The target is a Cys-tRNA(Pro)/Cys-tRNA(Cys) deacylase from Chloroflexota.

Target sequence: MADREKKLNSMRLLEAQEVAYEVFTYDDSITDGVGAAKAMGFEPAQVYKTLAVQLKGNEFALVMIASDRTLDLKRFARAIGLKKASMPTKRGAETATGLKSGGIGALALAHKRWGVYLDEAAKTHDAILVNAGQRGINLKVNVDDLVRVLNAKVIAVTDPPPAADAATDE

Starting minibinder sequence: RLLRDRLTITQEVGGRRVTVTQTVVVNLAKPTQVSRAYQKTDDGDLADVEIRARREGDRIVFTPRIELVERR

In silico complex, binder last:
Amino acid sequence: MADREKKLNSMRLLEAQEVAYEVFTYDDSITDGVGAAKAMGFEPAQVYKTLAVQLKGNEFALVMIASDRTLDLKRFARAIGLKKASMPTKRGAETATGLKSGGIGALALAHKRWGVYLDEAAKTHDAILVNAGQRGINLKVNVDDLVRVLNAKVIAVTDPPPAADAATDE
Amino acid sequence: RLLRDRLTITQEVGGRRVTVTQTVVVNLAKPTQVSRAYQKTDDGDLADVEIRARREGDRIVFTPRIELVERR
Repeated sequence: MADREKKLNSMRLLEAQEVAYEVFTYDDSITDGVGAAKAMGFEPAQVYKTLAVQLKGNEFALVMIASDRTLDLKRFARAIGLKKASMPTKRGAETATGLKSGGIGALALAHKRWGVYLDEAAKTHDAILVNAGQRGINLKVNVDDLVRVLNAKVIAVTDPPPAADAATDE
Repeated sequence: RLLRDRLTITQEVGGRRVTVTQTVVVNLAKPTQVSRAYQKTDDGDLADVEIRARREGDRIVFTPRIELVERR
């Protein structure tokens, strides 16, 4: 294949650790996580977004949660021993990571040496999809392998989304 | 419209019989798509895998390419 040198840094990190991965793509005009999951053929609960969370000053953490969940910032801050943490603006996240919004992935940010966290819900899956560090490109990776490669800490920082069957008569 | 399937592919690569399994998702609105993976073979080797999907009328033609990666 003439395009062998087009491997992203995230892919090179995984290959250096002999970790298998599968590549899935979506049209980068799609801007919402649920839409991206559908375009790739996966449930939102299996597709993980990577949030850059501002700790103090220019210090950040990377937190991976399912695309259909919301990060509980107060619970996250407490879990890591901080009084507070905040979400940067879109531009602030892009500046801090050097990646475009929708293309932020922890595997592409190993050089930052930021703390990496994975929401506990991920452990219900054998593998999850995470961004490769480029909008429109995701990598499906075994969860245990991903935790090991990233030296991620698994923490409980989300709640399940509202049940779709809440209106079910029984 | 998406077609999602898990393909098991066996090819002879460099005189060896190589088997990999890979998820393929095809958007039927697109004429061609490429699915890529870095997979362990059944024998525990590592391989770069590329599956090209091309629409031909009512059919989808899959063309696999497997390249074994030497362990270091």

Nothing was measured at the bench: the structures and all effects on binding are a model's predictions.

The first trial changed binder Thr23 to Ile, and the predicted affinity trailed that of the starting design. Thr23, on the binder's second strand, had rested against target Phe24 and hydrogen-bonded to the backbone of target Glu22. Isoleucine kept the Phe24 contact but, having no hydroxyl, gave up the bond, and binder Gln39 lost its hydrogen bond to Glu22 as well. Extra hydrophobic bulk apparently could not pay for the missing polar contacts.

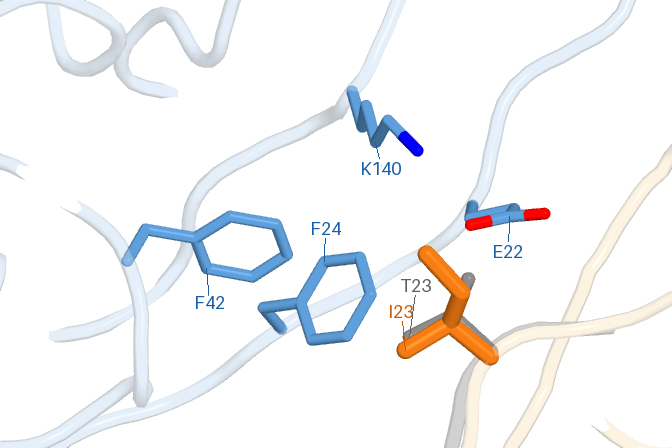
Thr23 to Ile near target Glu22 and Phe24, with the old side chain in gray, the new one in orange and target residues in blue. These views use one predicted model apiece and draw its polar contacts as dashes; the description keeps to bonds found in a majority of the models.

The second trial combined Arg36 to Gln with Arg52 to Thr. The pair was predicted to bind better, and the design became the incumbent. On the third strand, glutamine gave up arginine's salt bridge to target Asp3 but kept the backbone pairing and contact with target Val23. It also lay against target Arg4 and Glu5, hydrogen-bonding to the latter's backbone. Position 52, on the fourth strand, had no lasting target contact either way. This trial alone could not apportion the credit.

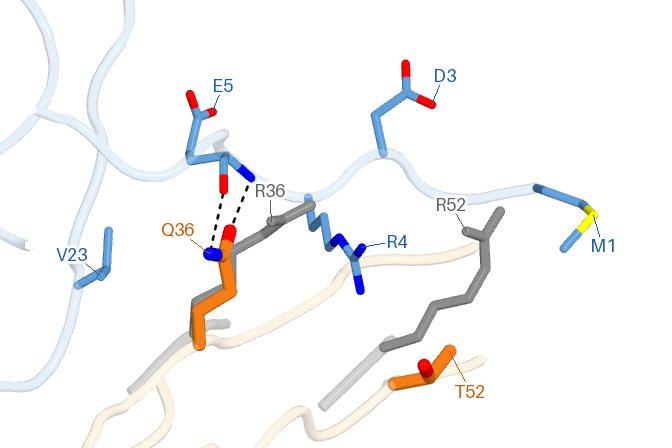
Arg36 to Gln and Arg52 to Thr, with target Asp3, Arg4, Glu5 and Val23.

The third trial changed Gln36 back to Arg, which strengthened predicted binding and was carried forward. Arginine kept only the Val23 interactions, without recovering the Asp3 salt bridge. Elsewhere, binder Glu67 gained a salt bridge to target Arg4, and binder Arg4 was no longer close to the like charge of target Lys140. The incumbent now differed from the start only by Thr52, so the earlier gain seems to have come from that substitution, although no direct contact explains it.

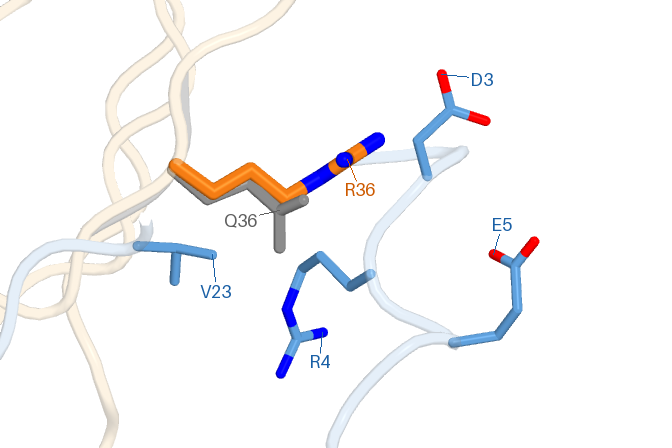
Gln36 to Arg, with target Asp3, Arg4, Glu5 and Val23.

In the fourth trial, Asp48 to Tyr gave a predicted affinity far below the incumbent's. Asp48, on the fourth strand, had formed salt bridges with target Arg4 and Lys7, despite sitting near the acidic target Glu15. With tyrosine, the binder could no longer be placed reliably on the target. A small carboxylate probably suits this basic patch much better than a bulky neutral ring.

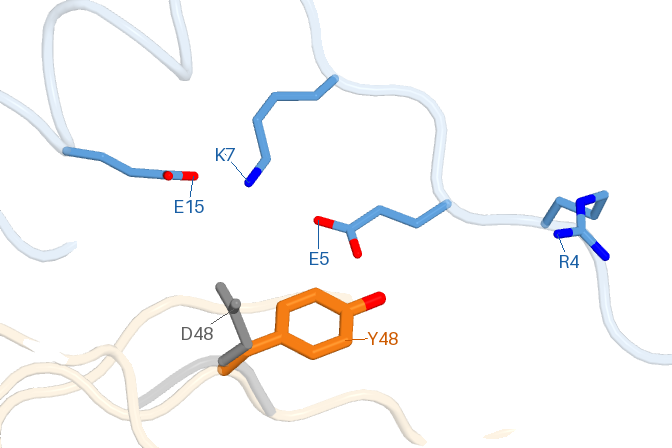
Asp48 to Tyr, with target Arg4, Lys7 and Glu15.

The fifth trial changed Arg71 to Asn, and the short version was that binding would likely be much worse. Arg71, in the binder's C-terminal tail, had formed a salt bridge with target Glu18, which the shorter, uncharged asparagine only grazed. Binder Arg65 also left target Met1, and binder Glu67 lost its bridge to target Arg4. The cost in this design may have reflected that wider loosening as much as the local change.

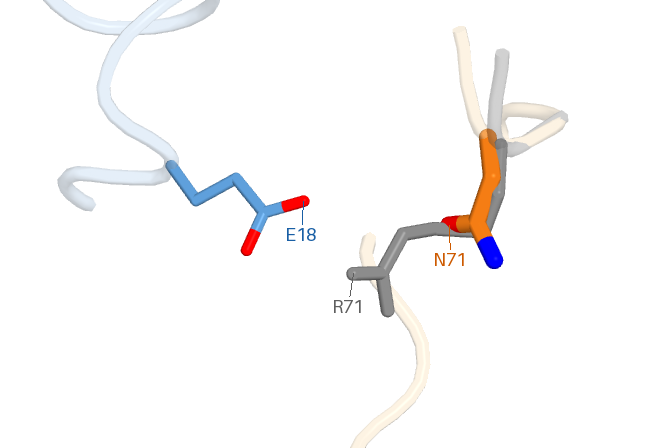
Arg71 to Asn, with target Glu18.

In the sixth trial, Arg36 to Leu left predicted binding essentially unchanged, and arginine stayed. Leucine made the same backbone pairing and contact with target Val23, while binder Tyr38 lost touch with target Glu18. Since leucine matched arginine and glutamine had done worse, this position seems to need its backbone and perhaps an aliphatic stretch beside Val23, with the charge dispensable.

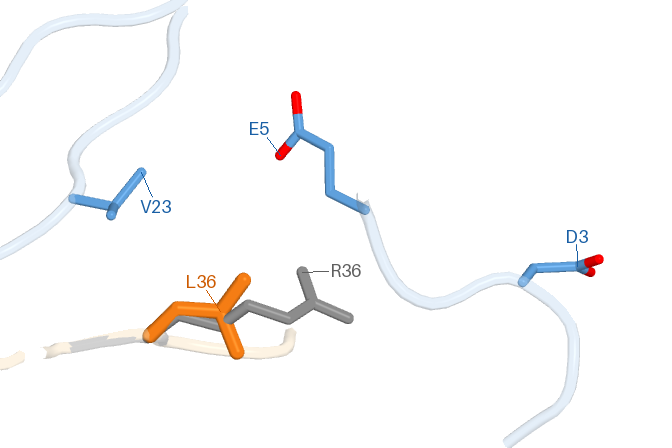
Arg36 to Leu, with target Asp3, Glu5 and Val23.

The seventh trial changed Leu2 to Glu, and the modelled affinity fell well short of the incumbent's. Leu2, on the first strand, had sat against Ala39 in a target helix. Glutamate hardly reached it, and a new contact between binder Arg4 and target Gly41 did not compensate. Alanine offers a carboxylate no partner, which may be why the hydrophobic residue did better.

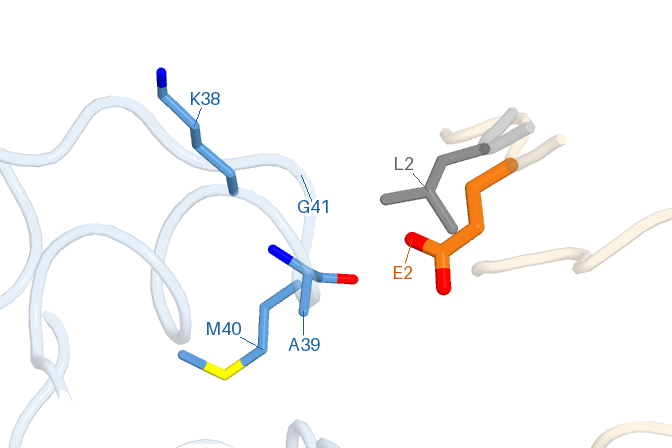
Leu2 to Glu, with target Lys38, Ala39, Met40 and Gly41.

The eighth trial paired Tyr38 to Arg with Glu67 to Tyr, and much worse binding was the likely result. Tyr38, on the third strand, had lain across target Glu15, Glu18, Val19 and Tyr21 while pairing with the Tyr21 backbone. Glu67, on the fifth strand, had touched target Met1, hydrogen-bonded to its backbone and bridged to target Arg4. The variant had no dependable binding mode, and either substitution could have been responsible.

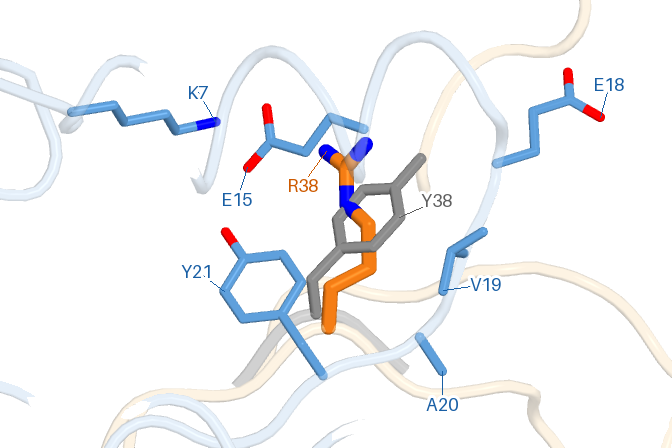
Tyr38 to Arg, with target Glu15, Glu18, Val19 and Tyr21.

In the ninth trial, Arg6 to Glu greatly weakened predicted binding. Arg6, on the first strand, had formed a salt bridge with target Glu22 while lying near target Lys140. Glutamate found no stable partner, not even that lysine. Binder Thr23 gained a hydrogen bond to Glu22, and binder Tyr38 lost its contact with target Glu18. Pairing with Glu22 apparently mattered more than avoiding Lys140, and the charge reversal turned an attraction into a probable repulsion.

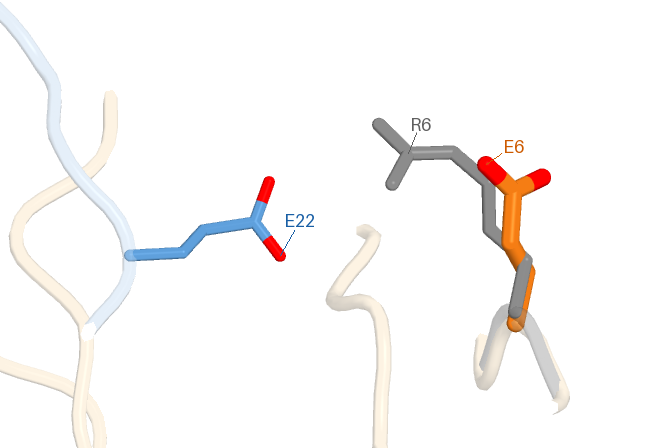
Arg6 to Glu, with target Glu22.

The tenth trial changed Ala37 to Pro, and the computed affinity lagged far behind the incumbent's. Ala37 had nestled against target Glu22, between the binder residues that paired with the backbones of target Val23 and Tyr21. With proline, the model found no convincing complex. Proline lacks an amide hydrogen and restricts the backbone, so it probably distorted the strand that joins the binder's sheet to the target's.

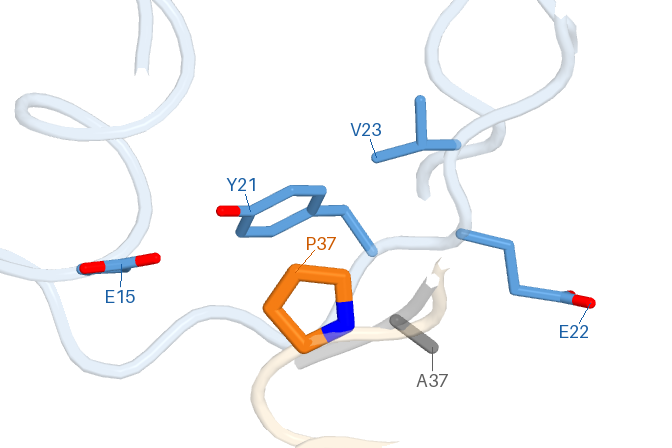
Ala37 to Pro, with target Tyr21, Glu22 and Val23.

The eleventh trial changed Glu50 to Gln, and the forecast was much worse binding. Glu50, on the fourth strand, had sat near the like charge of target Asp3, and glutamine made no persistent target contact. Removing a repulsion might have been expected to help, so the local contacts do not explain this result. Elsewhere, binder Tyr38 lost target Glu18 and binder Arg65 lost target Met1.

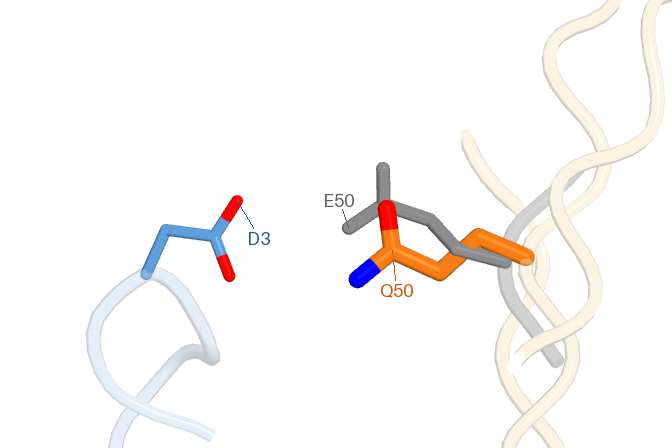
Glu50 to Gln, with target Asp3.

In the twelfth trial, Gln39 to Leu strengthened predicted binding, and the variant became the incumbent. Gln39, on the third strand, had hydrogen-bonded to target Glu22, whereas leucine only brushed target Ala20, Tyr21 and Glu22. The contact of binder Tyr38 with target Glu18 and the bridge from binder Glu67 to target Arg4 also disappeared. The contacts do not account for the gain, though leucine may have stabilized the strand. The glutamine's hydrogen bond was evidently expendable.

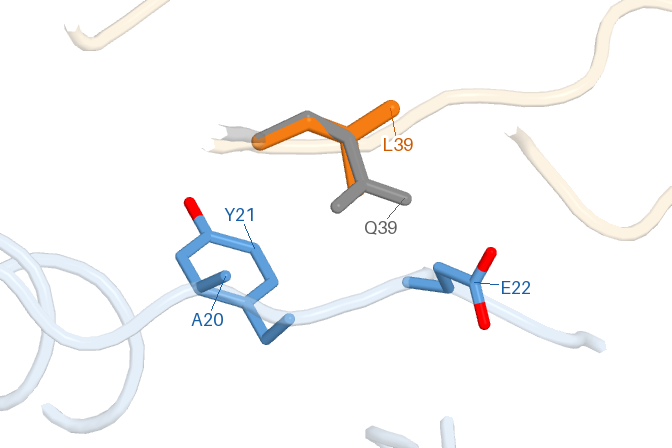
Gln39 to Leu, with target Ala20, Tyr21 and Glu22.

The thirteenth trial changed Lys40 to Trp, and the predicted affinity was far lower than the incumbent's. Lys40, further along the third strand, had only skimmed target Glu18 and Ala20, yet tryptophan left the binder's placement uncertain. Such light contacts explain little. The rigid indole may have been too large, or the lysine's charge may have helped near Glu18.

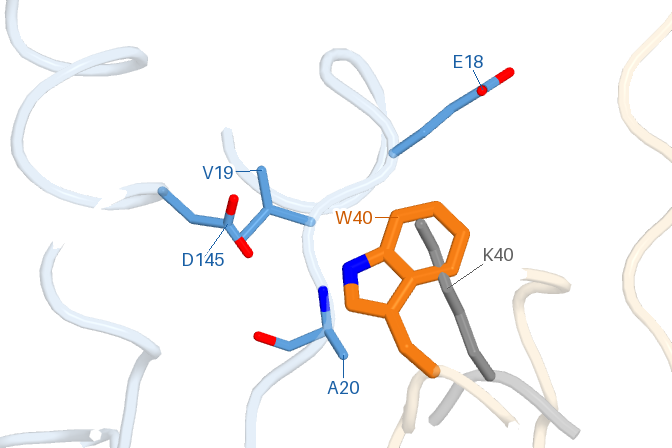
Lys40 to Trp, with target Glu18, Val19, Ala20 and Asp145.

The fourteenth trial made Tyr38 to Arg on its own, and in short, binding was likely much worse. Tyrosine had covered target Glu15, Val19 and Tyr21, and with arginine no credible arrangement emerged. This substitution alone could therefore have accounted for the eighth trial's result. Despite the nearby glutamate, the site seems to favor an aromatic ring over a flexible cation.

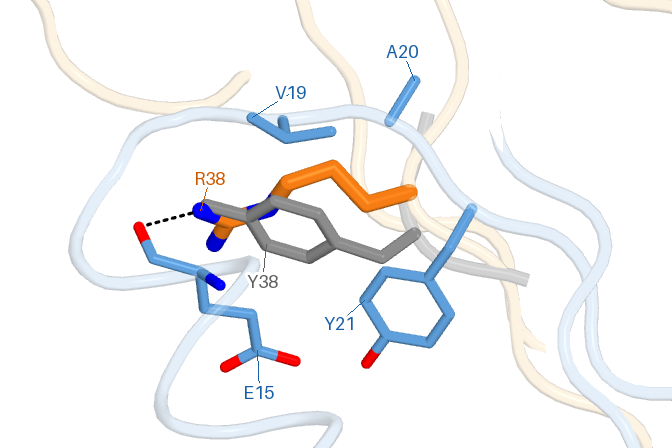
Tyr38 to Arg, with target Glu15, Val19, Ala20 and Tyr21.

In the fifteenth trial, Glu67 to Tyr and Arg71 to Asn together left predicted binding about the same, and neither was kept. Tyr67 lay against target Met1 as glutamate had, and Asn71 again gave up the salt bridge to target Glu18. That bridge was thus not indispensable, despite the heavy cost of Asn71 in the fifth trial. Tyrosine may have compensated, or the tail may have mattered less in the Leu39 design, where Glu67 had already let go of target Arg4.

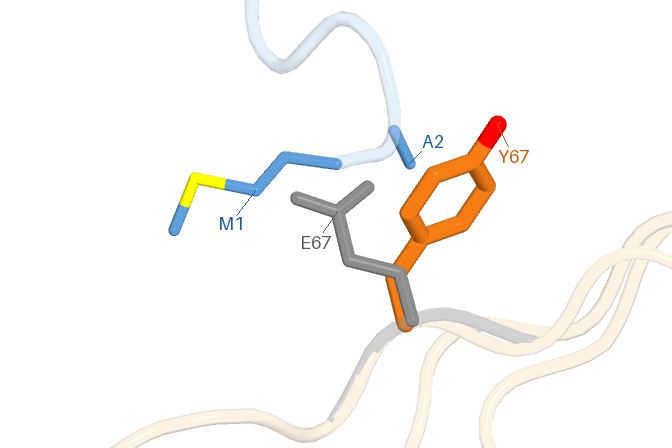
Glu67 to Tyr, with target Met1 and Ala2.

The sixteenth trial combined Tyr38 to Glu with Leu39 to Phe, and the expected affinity trailed the incumbent's by a wide margin. Tyr38 had been closely engaged with target Glu15, Val19 and Tyr21, and Leu39 only loosely with the neighboring target residues. The variant could not be positioned with any certainty. Trading the ring for an acid beside Glu15 is a plausible cause, but the effect of Phe39 was not separated from it.

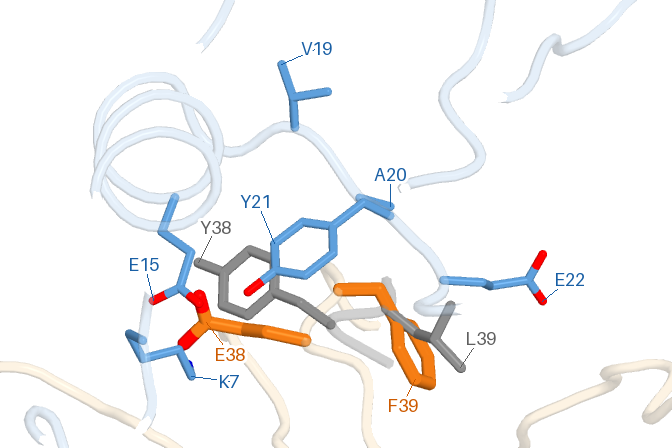
Tyr38 to Glu and Leu39 to Phe, laid onto the earlier design's pose, with target Glu15, Val19, Tyr21 and Glu22.

The best design came from the twelfth trial and differed from the start by Gln39 to Leu and Arg52 to Thr. It was predicted to bind far better than the start, with a confidently modelled interface.

Final sequence: RLLRDRLTITQEVGGRRVTVTQTVVVNLAKPTQVSRAYLKTDDGDLADVEITARREGDRIVFTPRIELVERR

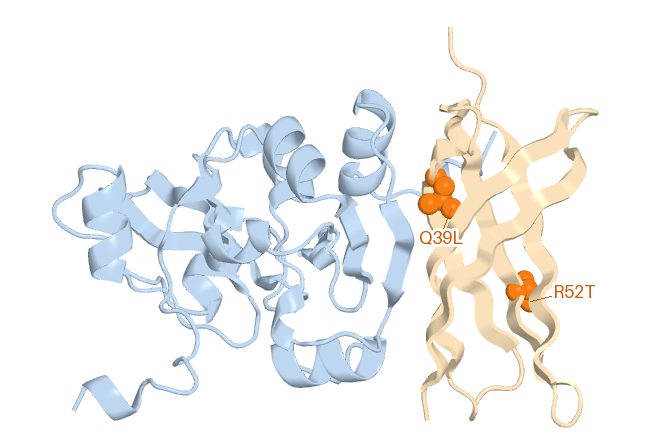
The final complex, with the target in pale blue, the binder in pale orange and the side chains that differ from the start as orange spheres.

For this target, the predictions favor a binder that pairs a regular strand with the target strand at Tyr21 to Val23, through the backbones of binder positions 36 and 38. Position 38 did best with tyrosine, spread over target Glu15, Val19 and Tyr21. Position 36 accepted arginine or leucine, and alanine suited position 37. Around target Glu22, the predictions favor arginine at binder position 6 and threonine at 23, and beside target Lys7, aspartate at binder position 48. Binder Arg4 against target Gly41 and Phe42, and binder Val25 and Leu46 against target Phe24 and Glu18 respectively, also contributed contacts but were never varied.

At the binder's margins, the predictions favor Leu2, Leu39, Lys40, Glu50 and Thr52, mostly for reasons the contacts leave open, while the value of Arg71 depended on context. They argue against proline in the pairing strand, a charged residue in place of Tyr38, acids at positions 2 and 6, isoleucine at 23, and bulky aromatics at 40 and 48.